Nanobody substitutions against a Chengkuizengella iron-sulfur cluster biosynthesis family protein

The target is an iron-sulfur cluster biosynthesis family protein from Chengkuizengella.

Target sequence: MQITITESAKNELMNKVNTDQYYIKLAHDAEGCGCIMSGVAQLWIVDEKDEFDLESNSEPFSILYDSRHEVFFEQEMKLDYIPNKKSFSLSSKQQIYNASMNLYKK

Starting nanobody, numbered sequentially along the chain: QVQLVESGGGLVQAGGSLRLSCAASGSISIILYQGWYRQAPGKERELVAAIASDGFTKYADSVKGRFTISRDNAKNTVYLQMNSLKPEDTAVYYCNFGTLTTRGGTRYREKYWGKGTPVTVSS

Computed backbone of the complex, before any changes:
């Protein structure tokens, strides 16, 4: 899985997250809406890698993802930050996975 | 060595139903996910439906409400129930398994693809 991190997204992530201490994770999970059989893309700040977590191919730092959920994403995606919305966007050439993501500390 | 075998494809009238099956032969340690893809002539392969080992699912927008993915973990088999079929559903359908295998204390990620099963929906 390759994630292109835009300059805007990189700057925001480095401002908000100490990457020496924490990981950034792309999650596919319920947003608390009761959609048990489906999920949405989210960004998490996590202390450690879980058993199924893998590292994406991304610069300047890797983004974790759950290998069980790899099938829900595409192999090439872009992570952007939109300053006027104060939120991240995850997309590919084919689709938008989430147009407005916040960082959640887990 | 794992081999995936699809079955259940064929010719069906529009509005009809088909149930695809994909069974794994061989020894699988851990299944991470199972999915169905399709490829129509002149088009790129697309994800139709997927199920993760933790139970989360995803469907292509074009099949939501018509197709249902399910699995039998005891048989290492994934199914695709296709209802209300349309001519646009005509494609070769492929199953895909993502797995973890442990050999000599090392974990290996492996992806397996079936040979495909043709589905033709006539109007």
């Amino acid at each position: 899985m390759q994630i292109t991190i835009t300059e805007s997204a990189k700057n925001e992530l480095m401002n908000k997250v100490n990457t020496d201490q924490y990981y950034i994770k792309l999650a596919h999970d319920a947003e608390g809406c009761g959609c048990i059989m489906s999920g949405v893309a989210q960004l998490w700040i996590v202390d450690e890698k879980d058993e199924f977590d893998l590292e994406s191919n991304s610069e300047p730092f890797s983004i974790l993802y759950d290998s069980r959920h790899e099938v829900f994403f595409e192999q090439e995606m872009k992570l952007d930050y939109i300053p006027n919305k104060k939120s991240f966007s995850l997309s590919s050439k084919q689709q938008i996975y989430n147009a407005s993501m916040n960082l959640y500390k887990k | 060595q794992v081999q995936l075998v699809e079955s259940g494809g064929g010719l069906v009238q529009a509005g009809g139903s088909l149930r695809l099956s994909c069974a794994a032969s061989g020894s699988i340690s851990i299944i991470l996910y199972q999915g169905w893809y399709r490829q129509a002539p002149g088009k790129e392969r697309e994800l139709v439906a997927a199920i993760a080992s933790d139970g989360f699912t995803k469907y292509a927008d074009s099949v939501k409400g018509r197709f249902t993915i399910s699995r039998d973990n005891a048989k290492n088999t994934v199914y695709l129930q296709m209802n209300s079929l349309k001519p646009e559903d005509t494609a070769v359908y492929y199953c895909n398994f993502g797995t973890l295998t442990t050999r000599g204390g090392t974990r290996y990620r492996e992806k397996y693809w079936g040979k495909g099963t043709p589905v033709t929906v006539s109007s």

All structures and outcomes here are computed predictions, untested by experiment.

The first candidate is L32P in the binder's CDR1, where leucine rests against target F52, S67 and R68. The predicted effect is strongly negative, and no reliable binding pose emerges. Proline has less reach and restricts the backbone, either of which could unsettle the loop.

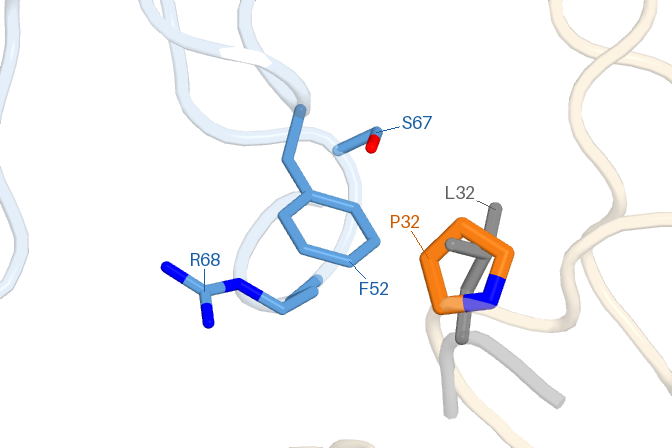
L32P beside target F52, S67 and R68, with the old side chain gray, the new one orange and target residues blue. Here and below, any dashes link polar atoms that lie close in one sampled model; some don't hold up in repeat predictions, and the text doesn't count them.

Next, Y33S is paired with D54S. Binder Y33 touches target V71, while D54 in CDR2 lies against target R68 and hydrogen-bonds to H69. Together they have a large negative predicted effect. The complex cannot be modelled with confidence, so lost side-chain contact is only a possible cause.

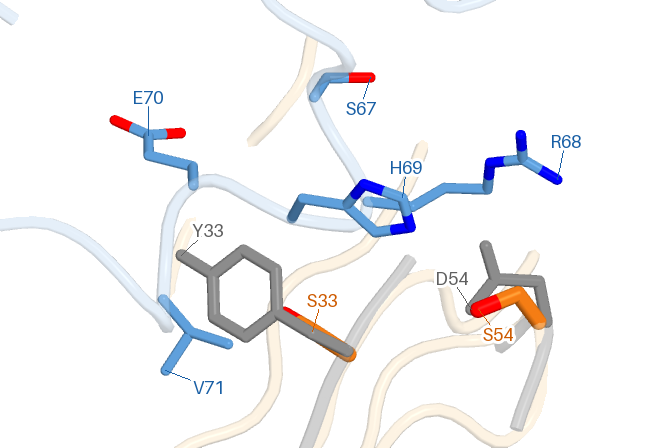
D54S and Y33S laid onto the earlier design's pose, with target S67 through V71.

F56I comes with T101V. Binder F56 contacts target H28, H69 and F72, whereas T101 in CDR3 has no consistent partner. The predicted effect is positive, and both substitutions enter the working design. I56 keeps target F72 and exchanges the histidines for A30, while V101 still makes no steady contact. Binder R109 shifts its packing from target L54 to E70, and binder K111 loses a salt bridge to E70. A compact aliphatic group may suit the nonpolar A30 and F72 surface, though neither substitution is tested alone.

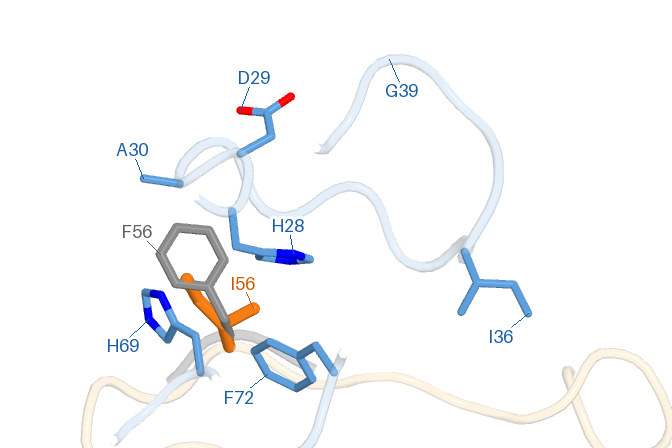
F56I among target residues including H28, A30, H69 and F72.

Y33H replaces the binder tyrosine that lies on target V71. Its predicted effect is negative. Histidine still reaches V71, and binder R109 moves its packing back from target E70 to L54. A smaller, more polar ring probably covers the valine less well.

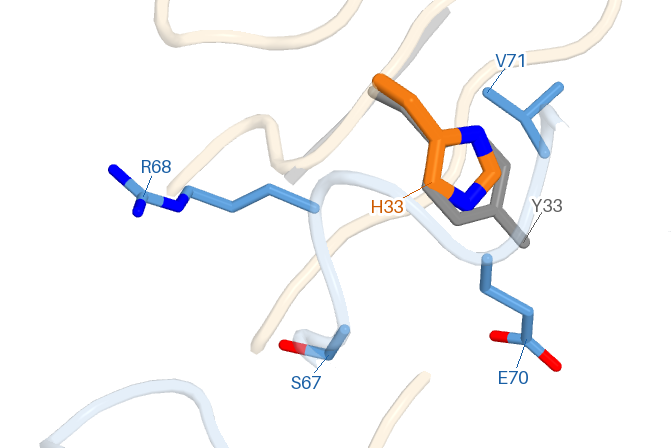
Y33H with target S67, R68, E70 and V71.

R109T shortens a CDR3 arginine that lies against target E70 and forms a salt bridge with it. The predicted effect is positive, so T109 joins the working design. Threonine touches E70 and hydrogen-bonds to it. Binder L100 and R107 now reach target L54, and framework E44 gains a hydrogen bond to target Q94. The shorter side chain may let CDR3 settle closer, outweighing the lost charge pair.

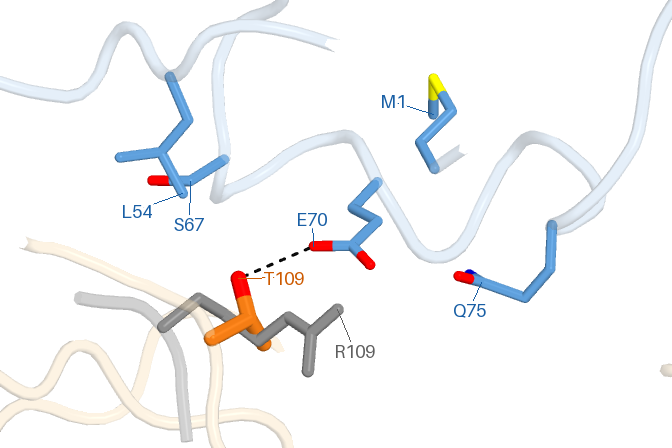
R109T near target L54, S67, E70 and Q75.

The following candidate combines K58L and R107I. Binder K58 touches target F72 and hydrogen-bonds to its backbone. Binder R107, though near the like-charged target K49, bonds to the backbone of E51 and D53 and touches L54. The pair is negative in predicted effect. The new side chains keep contact with target F72 and L54 respectively, but cannot donate hydrogen bonds, which likely accounts for the cost.

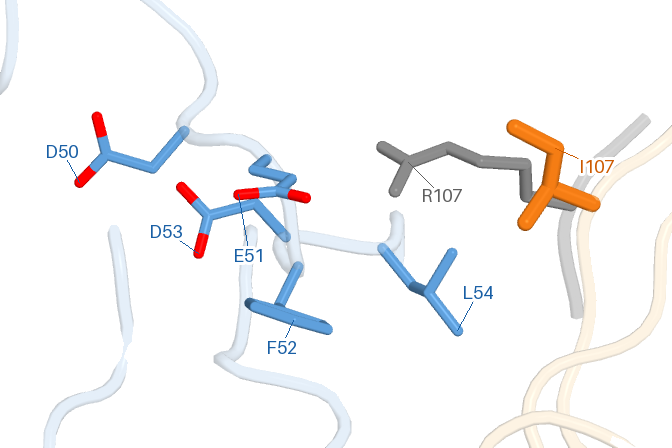
R107I alongside target D50 through L54.

L32D and D54Y are tried together. Binder L32 sits against target F52, S67 and R68. In the working design, binder D54 has a salt bridge to target R68 as well as its hydrogen bond to H69. The predicted effect is sharply negative. No dependable pose results, leaving no contacts to explain the decline.

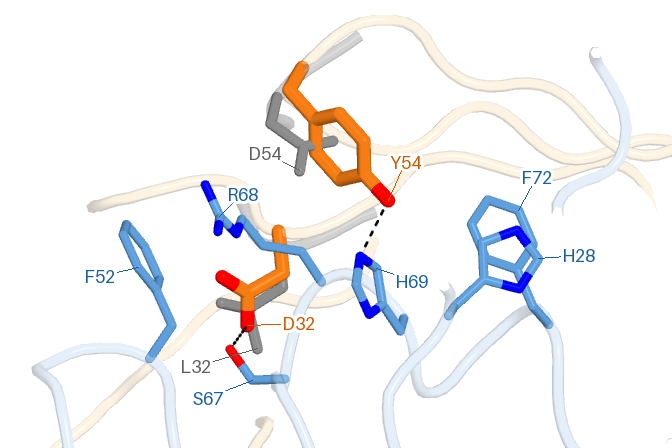
L32D and D54Y with target residues including F52, S67, R68 and H69.

Y33P with A52F alters the binder tyrosine on target V71 and a CDR2 alanine tucked against target R68 and F72. A large negative effect is predicted, and the binder's placement becomes uncertain. Phenylalanine may not fit the alanine's space, and proline may distort CDR1.

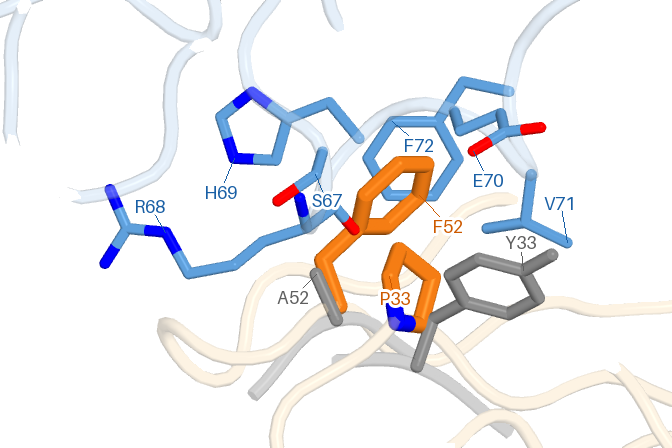
A52F and Y33P superimposed on the earlier design's pose, with target S67 through F72.

L32P returns on the current working design, where the leucine still meets target F52, S67 and R68. Here the predicted effect is negative. Proline keeps S67 and R68 but misses F52. Binder R107 also loses its bond to target D53, and binder T109 its packing against target E70. Reaching the F52 ring appears to be part of leucine's value.

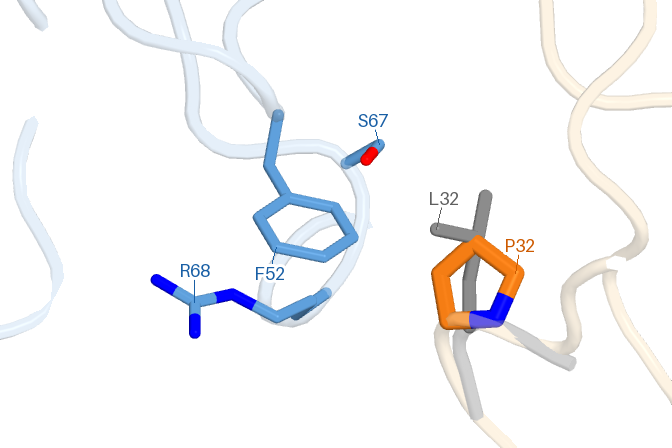
L32P next to target F52, S67 and R68.

L32D with T109A changes that same leucine and the binder threonine bonded to target E70. The predicted effect is strongly negative. D32 hydrogen-bonds to target S67 but loses F52, and A109 only grazes target L54 and E70. Binder L100 also leaves target F52, and binder R107 leaves target D53 and L54. Uncovering the nonpolar patch and removing the threonine hydroxyl could both contribute.

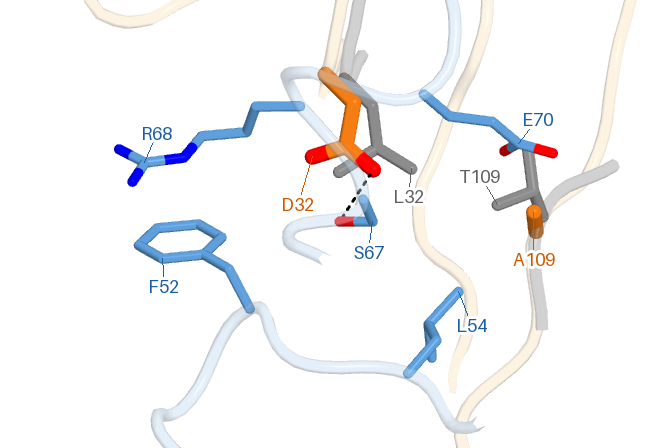
L32D and T109A with target F52, L54, S67, R68 and E70.

D54L removes the binder aspartate that pairs with target R68 and H69 and sits near the like-charged target D66. This substitution has a large negative predicted effect. Leucine retains only packing against R68, and both binder L100 and R107 lose contact with target L54. The aspartate's salt bridge and hydrogen bond seem to be worth more than any relief from repulsion.

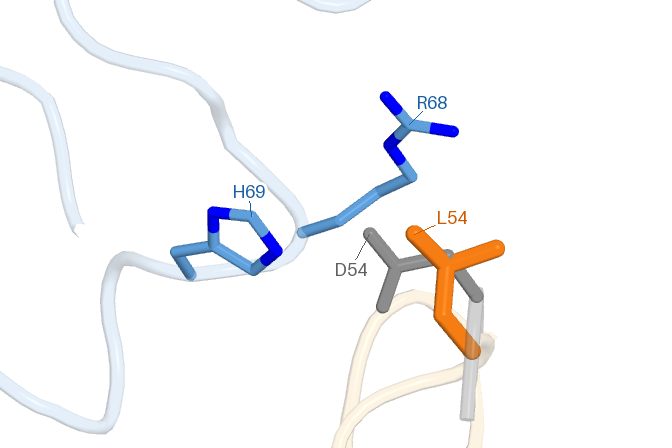
Binder D54L facing target R68 and H69.

Y33I and I56M change the binder residues that touch, respectively, target V71 and target A30 and F72. Their predicted effect is heavily negative. I33 stays on V71, while M56 contacts target H28, H69 and F72, as the original phenylalanine did. Binder K58 gains contact with target V71, but binder A50 and A52 both come off target F72. CDR2 may be seated less snugly, through either substitution.

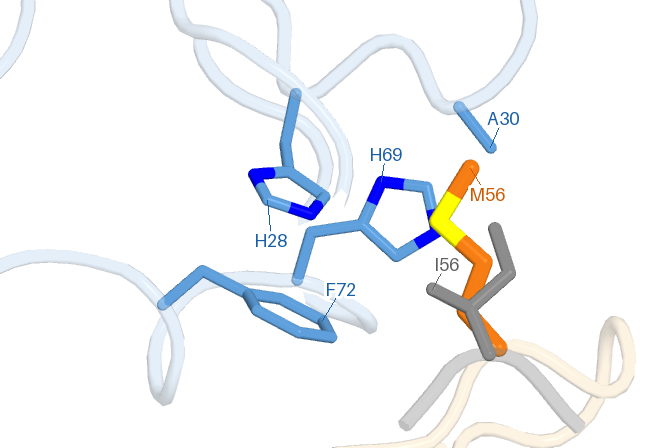
I56M with target H28, A30, H69 and F72.

A52Y is combined with N96W. Binder A52 lies against target R68 and F72, and N96 in CDR3 just brushes target V71. The predicted effect is strongly negative, with no trustworthy arrangement of the complex. Crowding by one or both large rings is plausible.

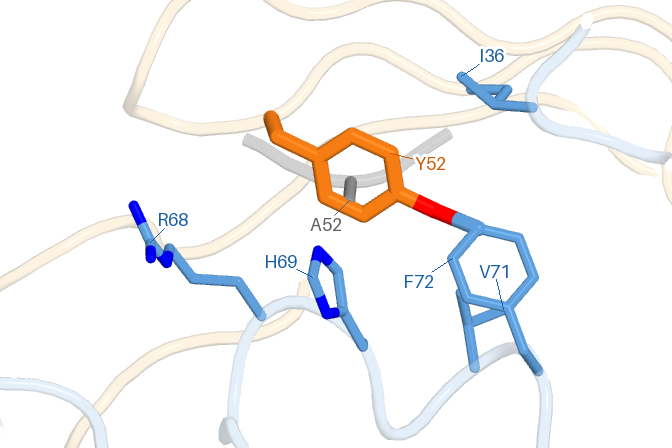
A52Y near target R68, H69, V71 and F72.

L32D now accompanies D54T, replacing the binder leucine on target F52, S67 and R68 and the aspartate bonded to target R68 and H69. The prediction shows a large negative effect. D32 bonds to target S67 but gives up F52. T54 preserves the hydrogen bond to target H69 without the R68 salt bridge. Hydrogen bonds apparently cannot make up for the combined losses.

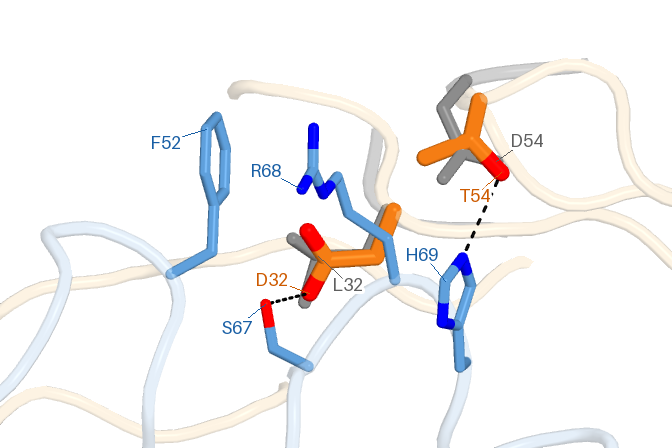
L32D and D54T beside target F52, S67, R68 and H69.

L32Y with R107H changes the binder leucine on target F52 and the arginine that holds the backbone of target E51 and D53. The predicted effect is negative by a wide margin. Tyrosine keeps leucine's partners, but histidine loses the backbone bonds and scarcely reaches target L54. Binder L100 comes away from target F52 and L54. This suggests a loosened CDR3, whether from the shorter histidine or the bulkier tyrosine.

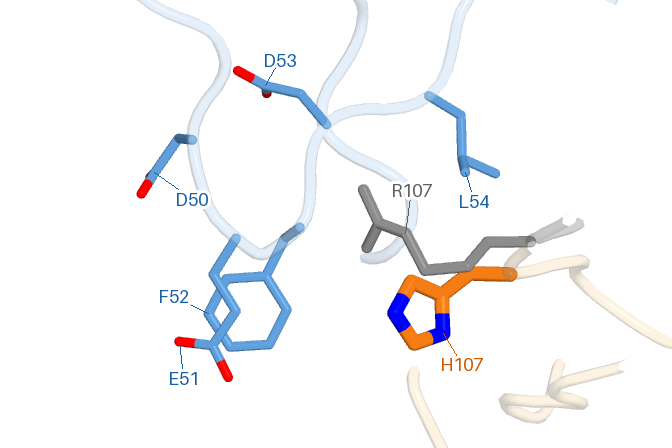
R107H alongside target D50 through L54.

I30P and A50S form the next candidate. Binder I30 has no regular target contact, while A50 touches target V71 and F72. A negative effect is predicted. S50 keeps only V71, binder L100 loses target F52 and L54, and binder E44 loses target Q94. A hydroxyl may be unwelcome on this nonpolar surface, although proline could also reshape CDR1.

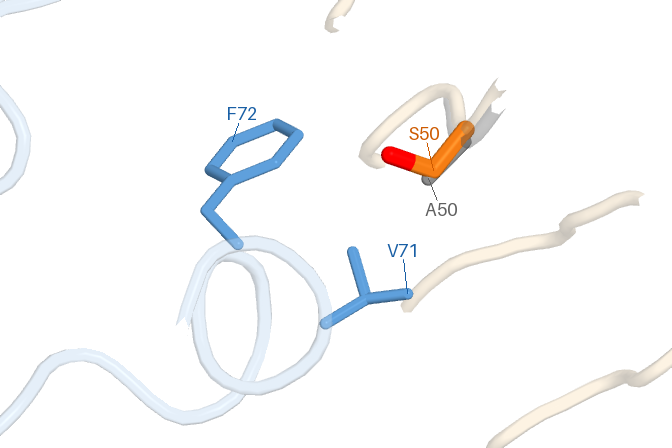
A50S against target V71 and F72.

K111R replaces a CDR3 lysine that, in the current working design, forms a salt bridge with target E70 and a hydrogen bond with Q75. The predicted effect is about neutral, and the substitution is not kept. Arginine only skims those residues, while binder Y33 gains packing and a hydrogen bond with target E70. The new contacts may compensate, or the lysine's bonds may matter little.

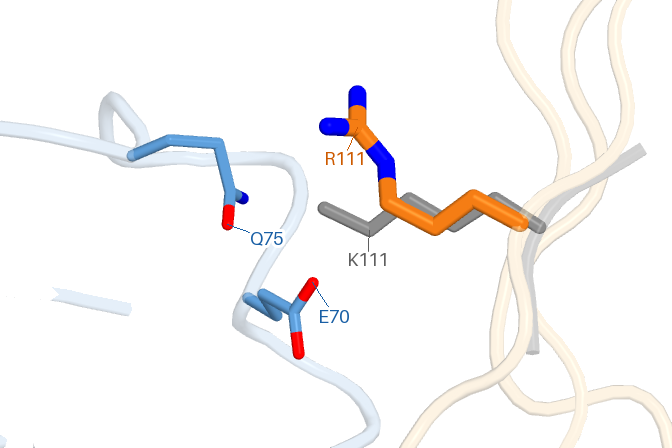
K111R with target E70 and Q75.

Y33F with K111Y changes the binder ring on target V71 and that same lysine. The predicted effect is essentially nil, and the working design stands. F33 still covers V71, and Y111 hydrogen-bonds to target E70 and Q75. In this combination, the hydroxyl at binder position 33 and the charge at 111 both appear dispensable.

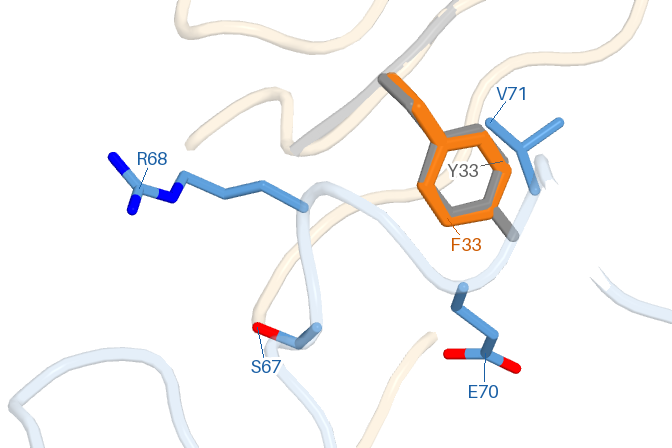
Y33F near target S67, R68, E70 and V71.

Y33R and T109A replace the binder tyrosine on target V71 and the threonine bonded to target E70. Their predicted effect is strongly negative. R33 touches V71, but A109 loses E70. Binder A50 and A52 leave target F72, while binder L47 and K58 gain contacts with target V71. The similar shift in the Y33I candidate hints that a ring at 33 helps seat the binder, though both candidates carry another substitution.

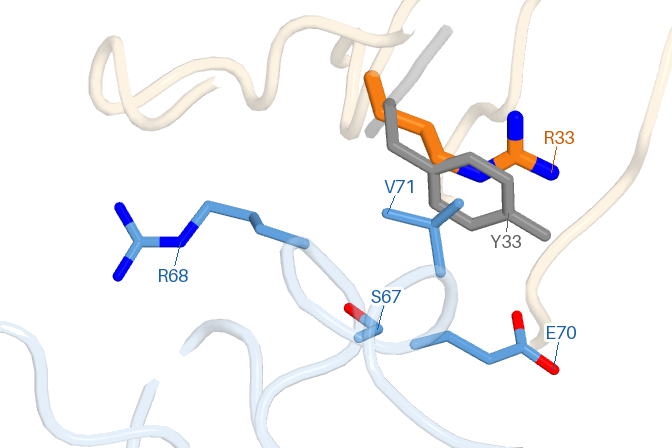
Y33R beside target S67, R68, E70 and V71.

The best design overall carries F56I, T101V and R109T. Relative to the start, their combined predicted effect is strongly positive, and the interface is modelled with confidence.

Final sequence: QVQLVESGGGLVQAGGSLRLSCAASGSISIILYQGWYRQAPGKERELVAAIASDGITKYADSVKGRFTISRDNAKNTVYLQMNSLKPEDTAVYYCNFGTLVTRGGTRYTEKYWGKGTPVTVSS

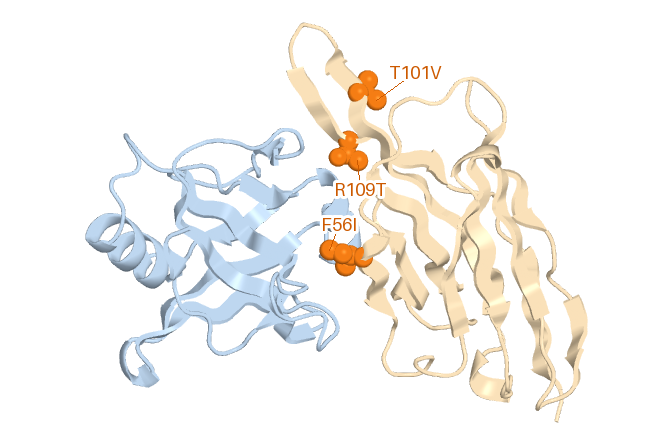
The whole final complex, with the target pale blue, the binder pale orange and the side chains changed by F56I, T101V and R109T as orange spheres.

The predictions favor a binder that fits closely around the target helix from S67 to F72 and covers the neighboring F52 and L54. On the binder, that means leucine at 32, tyrosine or probably phenylalanine at 33 over target V71, and aspartate at 54 for target R68 and H69. Threonine is preferred to arginine at 109 opposite target E70, with binder L100 lying across target F52 and L54.

Paired substitutions give less direct support for alanines at binder positions 50 and 52, isoleucine at 56, and the long hydrogen-bond donors K58 and R107, which reach the target backbone. Binder position 111 appears tolerant. The predictions disfavor proline at 32, histidine at 33 and leucine at 54. With less certainty about the individual cause, they also argue against aspartate at 32, nonaromatic residues at 33, large rings at 52 and alanine at 109.